# Substitutions in an antibody Fv against the HTH CENPB-type domain of Tigger transposable element-derived protein 3

The starting design is an antibody Fv that sits against a largely helical surface of its target, the HTH CENPB-type domain of human Tigger transposable element-derived protein 3. Every structure and binding effect described here is computed rather than measured.

Target sequence: ERKRKRESKYSGIDEALLCWYHIARAKAWDVTGPMLLHKAKELADIMGQDFVPSIGWLVRWKRRNNVGFGA

Starting design: VH: QVQLVQSGAEVKKPGASVKVSCKAFGYTFTSHKIHWVRQAPGQGLEWVGWINPNSGGTNYAQKFQGRVTMTRDTSISTAYMELSRLRSDDTAVYYCARFNNSGGNPAIWGQGTMVTVSS VL: DIQMTQSPSSVSASVGDRVTIACRASESVVLPLNWYQQRPGKAPQLLIYAASTRASGVPSRFSGSGSGTDFTLTINSLQPEDFATYYCQQGLMTPFTFGGGTKLEIK

This is the structural model for those sequences.
Amino acid sequence: ERKRKRESKYSGIDEALLCWYHIARAKAWDVTGPMLLHKAKELADIMGQDFVPSIGWLVRWKRRNNVGFGA
Amino acid sequence: QVQLVQSGAEVKKPGASVKVSCKAFGYTFTSHKIHWVRQAPGQGLEWVGWINPNSGGTNYAQKFQGRVTMTRDTSISTAYMELSRLRSDDTAVYYCARFNNSGGNPAIWGQGTMVTVSS
Amino acid sequence: DIQMTQSPSSVSASVGDRVTIACRASESVVLPLNWYQQRPGKAPQLLIYAASTRASGVPSRFSGSGSGTDFTLTINSLQPEDFATYYCQQGLMTPFTFGGGTKLEIK
């Protein structure tokens, strides 16, 4: 689906968070919503993005990436 | 104008502790994590850990868990790293750094603090 | 821990040359990959963040590329002031490990 440039701007954070999530799950960590929000902010900082993740953003991220449906 | 300024060089004996300070200037101290990185003479960079100045929360590399303590004093915009039970292979330059690249605030490093551990 | 392997460990090159430095991660780090320049006796300075974004004030002869596990730093038209050691660092997962460094010597 083609959307505004802003959505494209944050696609790197989406992908990095998913990669981190899979590594954390492989280590048998219990990954929570608050952990995901904290990590997304950390990735945004390191990647130079002015992004403050919200609960709404996290819900959409989980849906896009099928996170939490099998946990 | 954004700066991290560290305390001066230290010489210590094995078994002692050292506490290095890192004072922030020109930005809101509590808004960004302070990372600590060390570099032994002639060697590469090694990440030690970070502190979140707002919450006081920390994350340490496993190698340093149990020997390192990171703290801060928000009233003077200063972070601290204390390393205990020093041994000769702890001899290094210790840097504090802010890795946040967002909002026009480039990553910045302190000038480094040489810690020499010798008998 | 995610291991970062840099190659070569050192390189000698002439002014005007193109130099490429490789950095390989033991696990995918996606895009949070930084490059630093460290001149002798100085603290490291950020060159590249998010794999390919130049930090403010960095000359355009420096470029970064790659994603996942394989990353490169390229210096086009090497200048005398580029004598330094270069480090990659992954920013995906703590500990935020560095590569072993590449010492660039200019002849």

Residues are numbered sequentially along each chain, not by an antibody scheme.

VL supplies most of the nonpolar contact. In CDR-L1, Val30 rests on target Glu15, Ala16 and Cys19. VL Leu31, Pro32, Tyr49 and Ala50 gather around target Met47. In CDR-L3, Leu92 and Met93 cover target Trp20 and its neighbours, while Phe96 lies against target Glu42 and Ile46.

The VH side is more polar. VH Lys33 forms a salt bridge with target Glu42, and VH Trp50 hydrogen-bonds to the same residue. Ser102 and Gly103 of CDR-H3 meet the target loop from Gly48 to Asp50.

## VL F96K

Is the VL F96K mutant predicted to improve on the starting design?

No, it is a large step backward. Phe96 lies against target Glu42 and Ile46, whereas the lysine mutant cannot be placed on the target with confidence. Putting a charge beside the nonpolar Ile46 may cost more than any attraction to Glu42 repays.

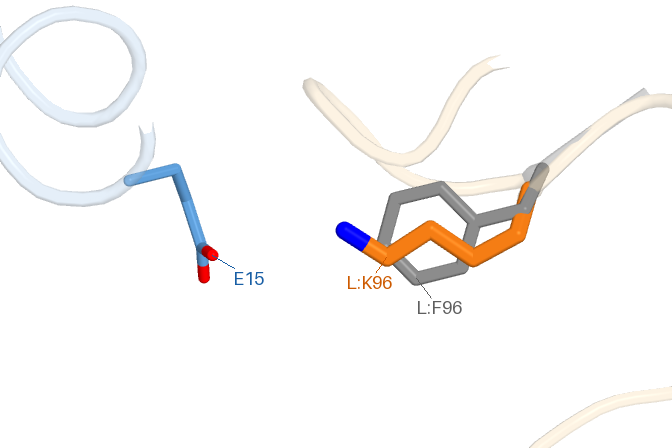
VL F96K is shown near target Glu15, with the old binder laid onto the new pose, the old side chain gray, the new one orange and the target residue blue. In every panel, a dashed line is a polar contact in that particular model; the description keeps to bonds found in a majority of the models.

## VH W50D

Consider VH W50D. Does it raise, lower or preserve predicted binding?

It preserves it. The tryptophan's hydrogen bond to target Glu42 gives way to a negative charge near that same acid. Some CDR-L1 packing also goes, but VH Lys33 and His35 gain hydrogen bonds to target Asp45, which may compensate.

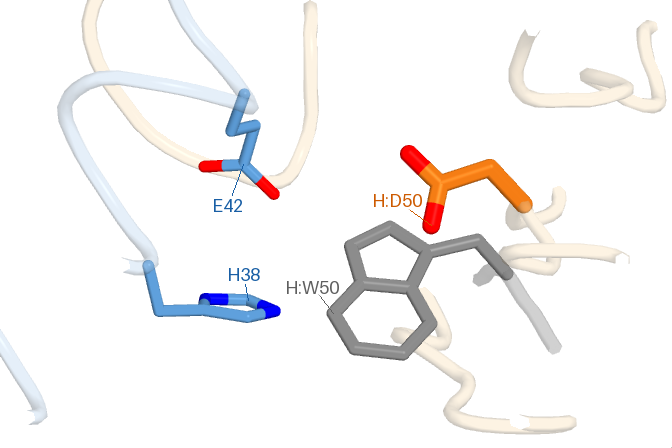
VH W50D is shown with target His38 and Glu42.

## VL A50Y

What consequence does VL A50Y have for binding?

Predicted binding is essentially unchanged. Either side chain at this CDR-L2 position rests on target Met47. With tyrosine, VL Met93 reaches target Trp29, but VL Leu31 leaves target Met47 and VL Pro32 leaves target Leu43. The larger ring seems only to redistribute the packing.

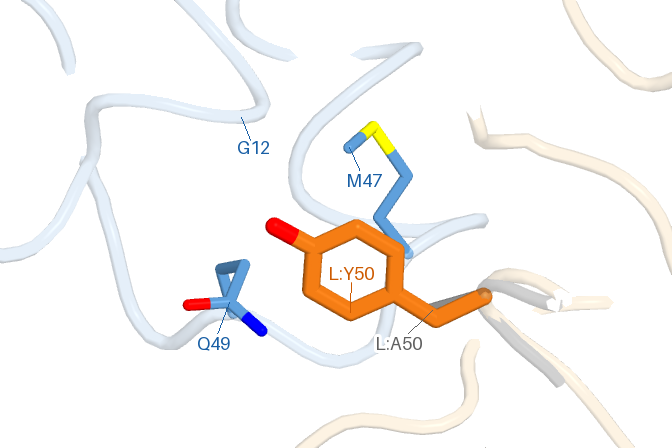
VL A50Y is shown with target Gly12, Met47 and Gln49.

## VL M93V

What is the binding outcome of VL M93V?

No meaningful shift is predicted. Valine covers target Trp20 and Ile23 as methionine does, suggesting that a smaller nonpolar side chain suffices. Elsewhere, CDR-H3 gains hydrogen bonds to target Asp45 and Gly48, while VH Trp50 and VL Pro32 lose contacts.

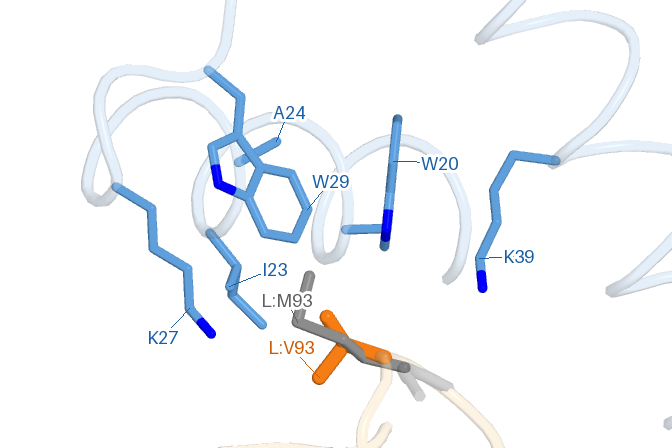
VL M93V is shown with target Trp20, Ile23, Ala24, Lys27, Trp29 and Lys39.

## VH F99K

Does the Fv bind the target better with VH F99K?

No, it is expected to bind about the same. In CDR-H3, Phe99 only grazes target Asp45 and Ile46, and lysine grazes Asp45 without forming a salt bridge. Hydrogen bonds gained by VH Lys33, Gly104 and Asn105 may be offset by losses at VH Trp50 and in CDR-L1.

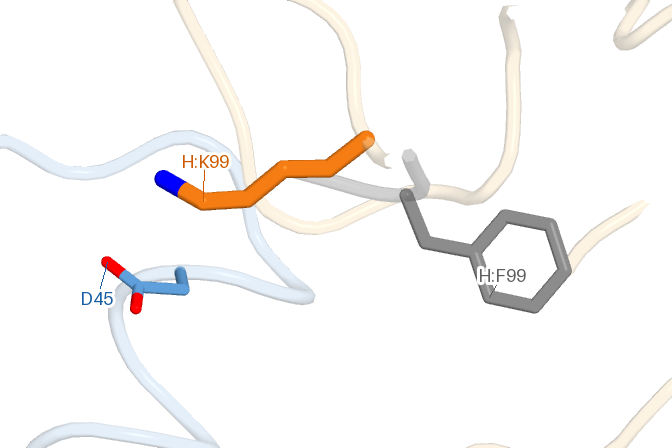
VH F99K is shown with target Asp45.

## VL L92M

Is the VL L92M mutant predicted to improve on the best design so far?

No, the two are roughly equal. Like leucine, methionine sits against target Ala16, Cys19 and Trp20, and the backbone hydrogen bond to target Lys39 survives. Contacts shift elsewhere, but a nonpolar side chain of similar size apparently does the same job here.

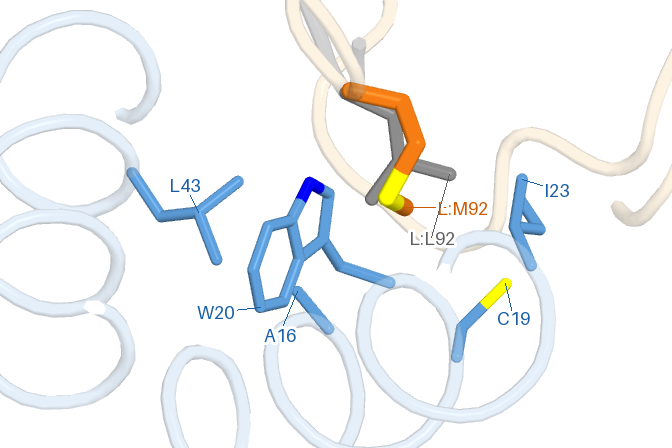
VL L92M is shown with target Ala16, Cys19, Trp20, Ile23 and Leu43.

## VH F99Q

Consider VH F99Q. Does predicted binding rise, fall or hold?

It holds. Glutamine keeps the phenylalanine's faint contact with target Ile46, though not with Asp45. VH Gly103 and Gly104 gain backbone hydrogen bonds to target Gly48, while some VL packing is lost. With lysine also tolerated, this side chain probably contributes little directly.

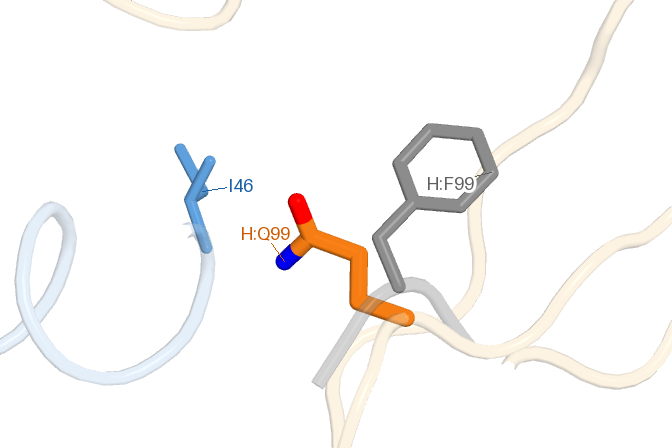
VH F99Q is shown with target Ile46.

## VL V30L

What does VL V30L do to binding?

Predicted binding becomes weaker. Leucine keeps the valine's contacts with target Glu15 and Cys19 but loses Ala16. VL Leu31 and Ala50 also come away from target Met47, and the VH Lys33 salt bridge breaks, although VH gains other contacts. The longer side chain may disturb how the Fv sits on the helix.

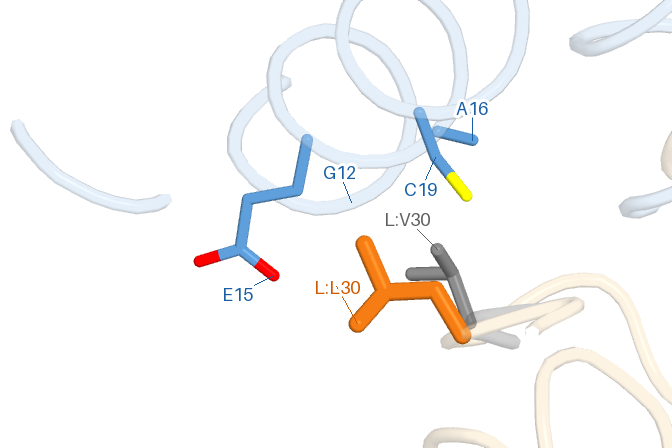
VL V30L is shown with target Gly12, Glu15, Ala16 and Cys19.

## VH K33H

Does the Fv bind better with VH K33H?

No, modelled binding is about the same. This CDR-H1 position gives up its salt bridge with target Glu42, and histidine merely brushes target Asp45. VH Trp50 now leans on Glu42 and VH Asn100 hydrogen-bonds to Asp45, which may make up the difference.

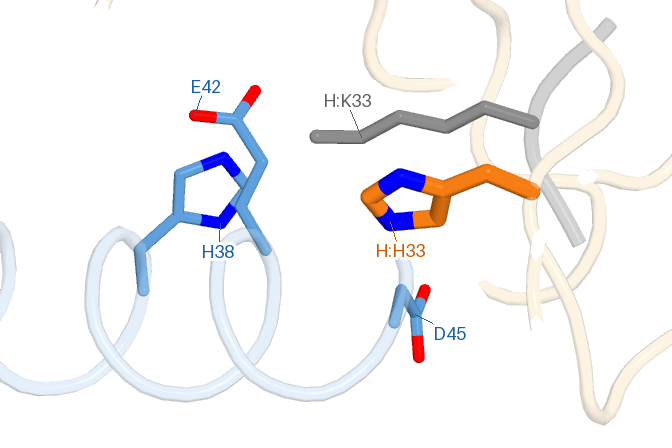
VH K33H is shown with target His38, Glu42 and Asp45.

## VL L92Q

What is the binding outcome of VL L92Q?

A large reduction is predicted. Leucine covers target Ala16, Cys19 and Trp20, but with glutamine no reliable binding arrangement emerges. Since methionine is tolerated and similar in length, the likely problem is a polar amide on a nonpolar patch.

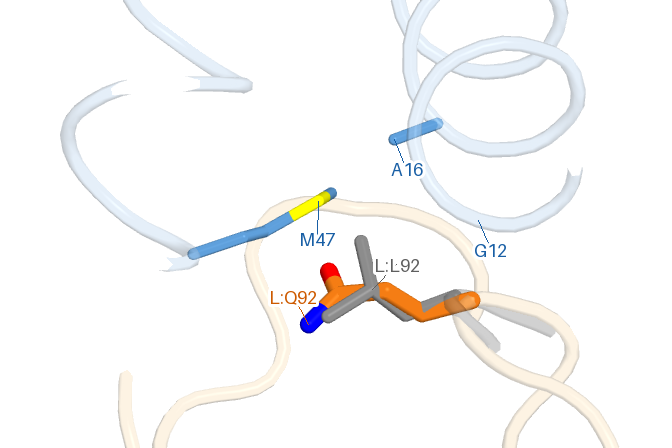
VL L92Q is shown with target Gly12, Ala16 and Met47, with the old binder laid onto the new pose.

## VH N101T

Is the VH N101T mutant predicted to improve on the best design so far?

Yes, it is an improvement. Asparagine at this CDR-H3 position only skims target Asp45, Ile46 and Gly48, whereas threonine settles against Asp45. VH Ser102 gains a hydrogen bond to Asp45 and VL Met93 reaches target Ala24 and Trp29, though VH Trp50 loses its bond to target Glu42. Threonine's branched side chain may steady the loop. N101T is carried forward into the best design so far.

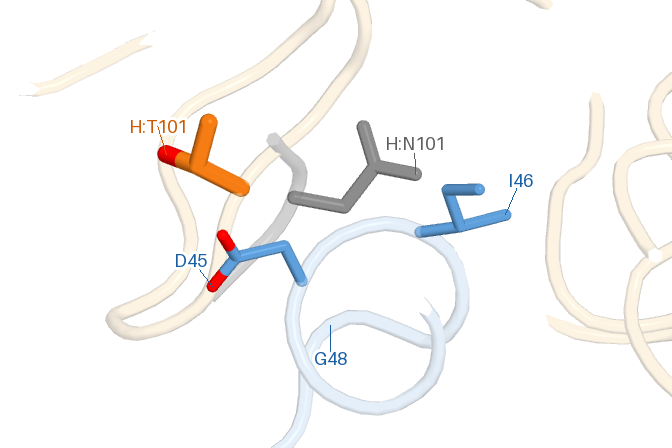
VH N101T is shown with target Asp45, Ile46 and Gly48.

## VL P32L

Consider adding VL P32L. Does it raise, lower or preserve predicted binding?

It preserves it, and the substitution is not kept. Both residues contact target Leu43 and Met47, with leucine exchanging target Ala16 for Ile46. Gains at VH Ser102 and VL Glu27 accompany losses at VL Tyr49, Ala50 and Leu92, in what looks like an even trade.

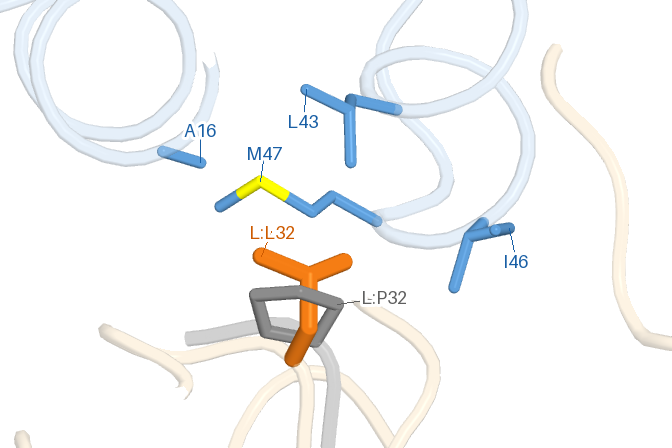
VL P32L is shown with target Ala16, Leu43, Ile46 and Met47.

## VH S31D

What consequence does VH S31D have for binding?

Binding is predicted to weaken. Neither residue at this CDR-H1 position touches the target consistently, so direct contacts do not explain the result. The effect may be indirect: among other shifts, VH Ser102 loses its hydrogen bond to target Asp45, and VL Leu92 leaves target Cys19 and Trp20.

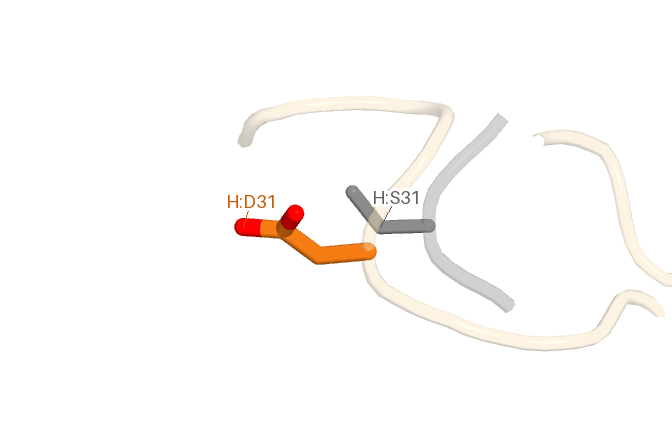
VH S31D is shown with no target residue close enough to be drawn.

## VL Y49F

How does binding turn out with VL Y49F?

A large reduction is predicted. This framework tyrosine lies against target Met47 and Gly48, and phenylalanine keeps only Met47. VL Val30 also loses target Glu15 and Ala16, and the VH hydrogen bonds rearrange. The hydroxyl may help position the Fv, but the small local change does not fully explain so large a drop.

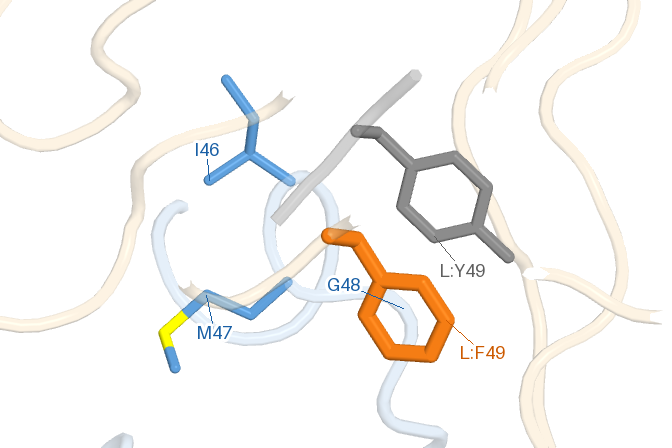
VL Y49F is shown with target Ile46, Met47 and Gly48.

## VL L31S

Does the Fv bind the target better with VL L31S?

No, it is expected to bind worse. Leucine presses against target Met47, while serine makes only glancing contact with it and with target Gly12. Despite some new VH contacts, VL Leu92 also leaves target Cys19 and Trp20. A small polar residue probably covers the methionine less well.

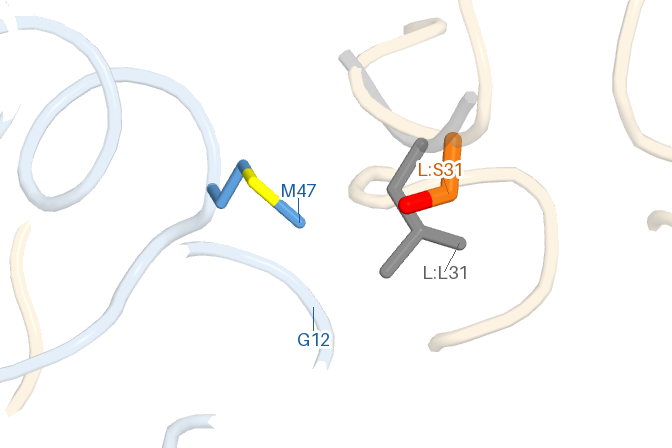
VL L31S is shown with target Gly12 and Met47.

## VL G91L

Is the VL G91L mutant predicted to improve on the best design so far?

Yes, it is an improvement. Glycine at this CDR-L3 position has no side chain and scarcely reaches target Leu43 and Ile46. Leucine fits against Ile46, probably filling spare room with nonpolar surface, and the only contact lost is between VL Tyr49 and target Gly48. G91L joins VH N101T in the best design so far.

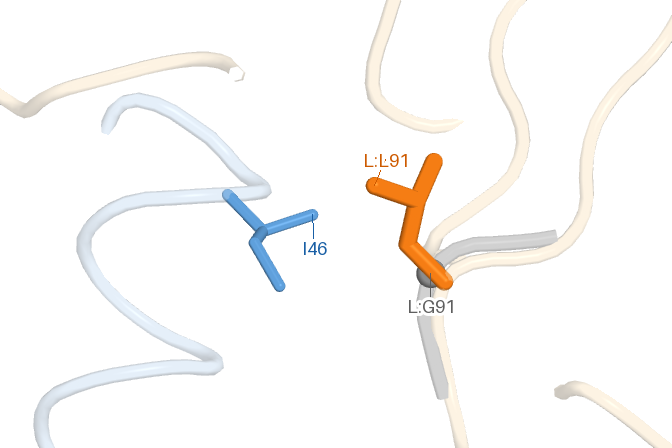
VL G91L is shown with target Ile46.

## VH S102K

Consider VH S102K. Does it raise, lower or preserve predicted binding?

It raises it slightly. In the best design so far, Ser102 only lightly touches target Asp45, Gly48, Gln49 and Asp50. Lysine lies against Asp50 and forms a salt bridge with it, while VH Thr101 gains hydrogen bonds to the backbone of target Ile46 and Gly48. The new charge also comes near target Lys41, and that repulsion may limit the gain. S102K is kept.

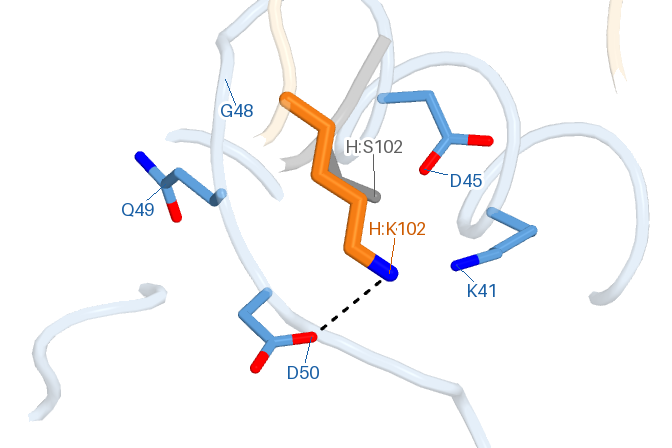
VH S102K is shown with target Lys41, Asp45, Gly48, Gln49 and Asp50.

## VH N101T, VH S102K and VL G91L together

The best design overall carries these three substitutions. It is predicted to bind far better than the starting design, and its interface is modelled with confidence.

Final design: VH: QVQLVQSGAEVKKPGASVKVSCKAFGYTFTSHKIHWVRQAPGQGLEWVGWINPNSGGTNYAQKFQGRVTMTRDTSISTAYMELSRLRSDDTAVYYCARFNTKGGNPAIWGQGTMVTVSS VL: DIQMTQSPSSVSASVGDRVTIACRASESVVLPLNWYQQRPGKAPQLLIYAASTRASGVPSRFSGSGSGTDFTLTINSLQPEDFATYYCQQLLMTPFTFGGGTKLEIK

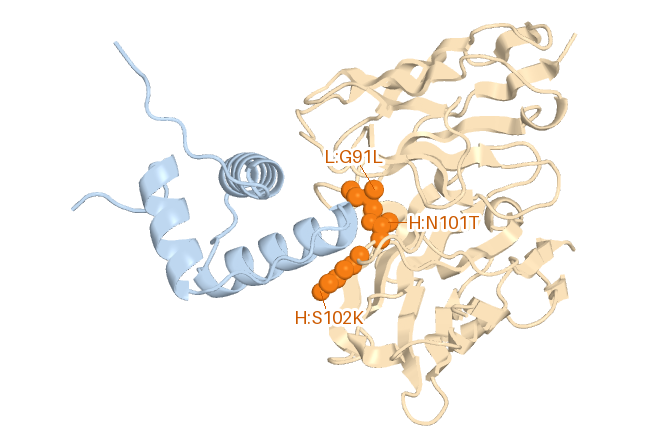
The whole final complex is shown with the target pale blue, the binder pale orange and the side chains that differ from the start as orange spheres.

## What does this target want from a binder?

The predictions favor nonpolar cover over two neighbouring helical patches. On the first, around target Ala16, Cys19, Trp20 and Ile23, they favor valine over leucine at VL 30, with leucine or methionine at VL 92 and methionine or valine at VL 93. On the second, formed by target Leu43, Ile46 and Met47, they favor leucine at VL 91 and tyrosine at VL 49, and accept proline or leucine at VL 32 and alanine or tyrosine at VL 50. VL Leu31 and Phe96 also appear worth keeping, although neither is among the main contacts of the final model.

Along the target's acidic edge, they favor threonine at VH 101, against target Asp45 and the nearby backbone, and more modestly lysine at VH 102, opposite target Asp50. VH Lys33 pairs with target Glu42, but histidine does about as well, and the substitutions tried at VH 50 and 99 make little difference.

The predictions argue most strongly against lysine at VL 96, glutamine at VL 92 and removing the hydroxyl of VL Tyr49. They also disfavor serine at VL 31 and aspartate at VH 31. Overall, they favor a close-fitting, largely nonpolar VL face, with hydrogen bonds and salt bridges supplied mainly by VH.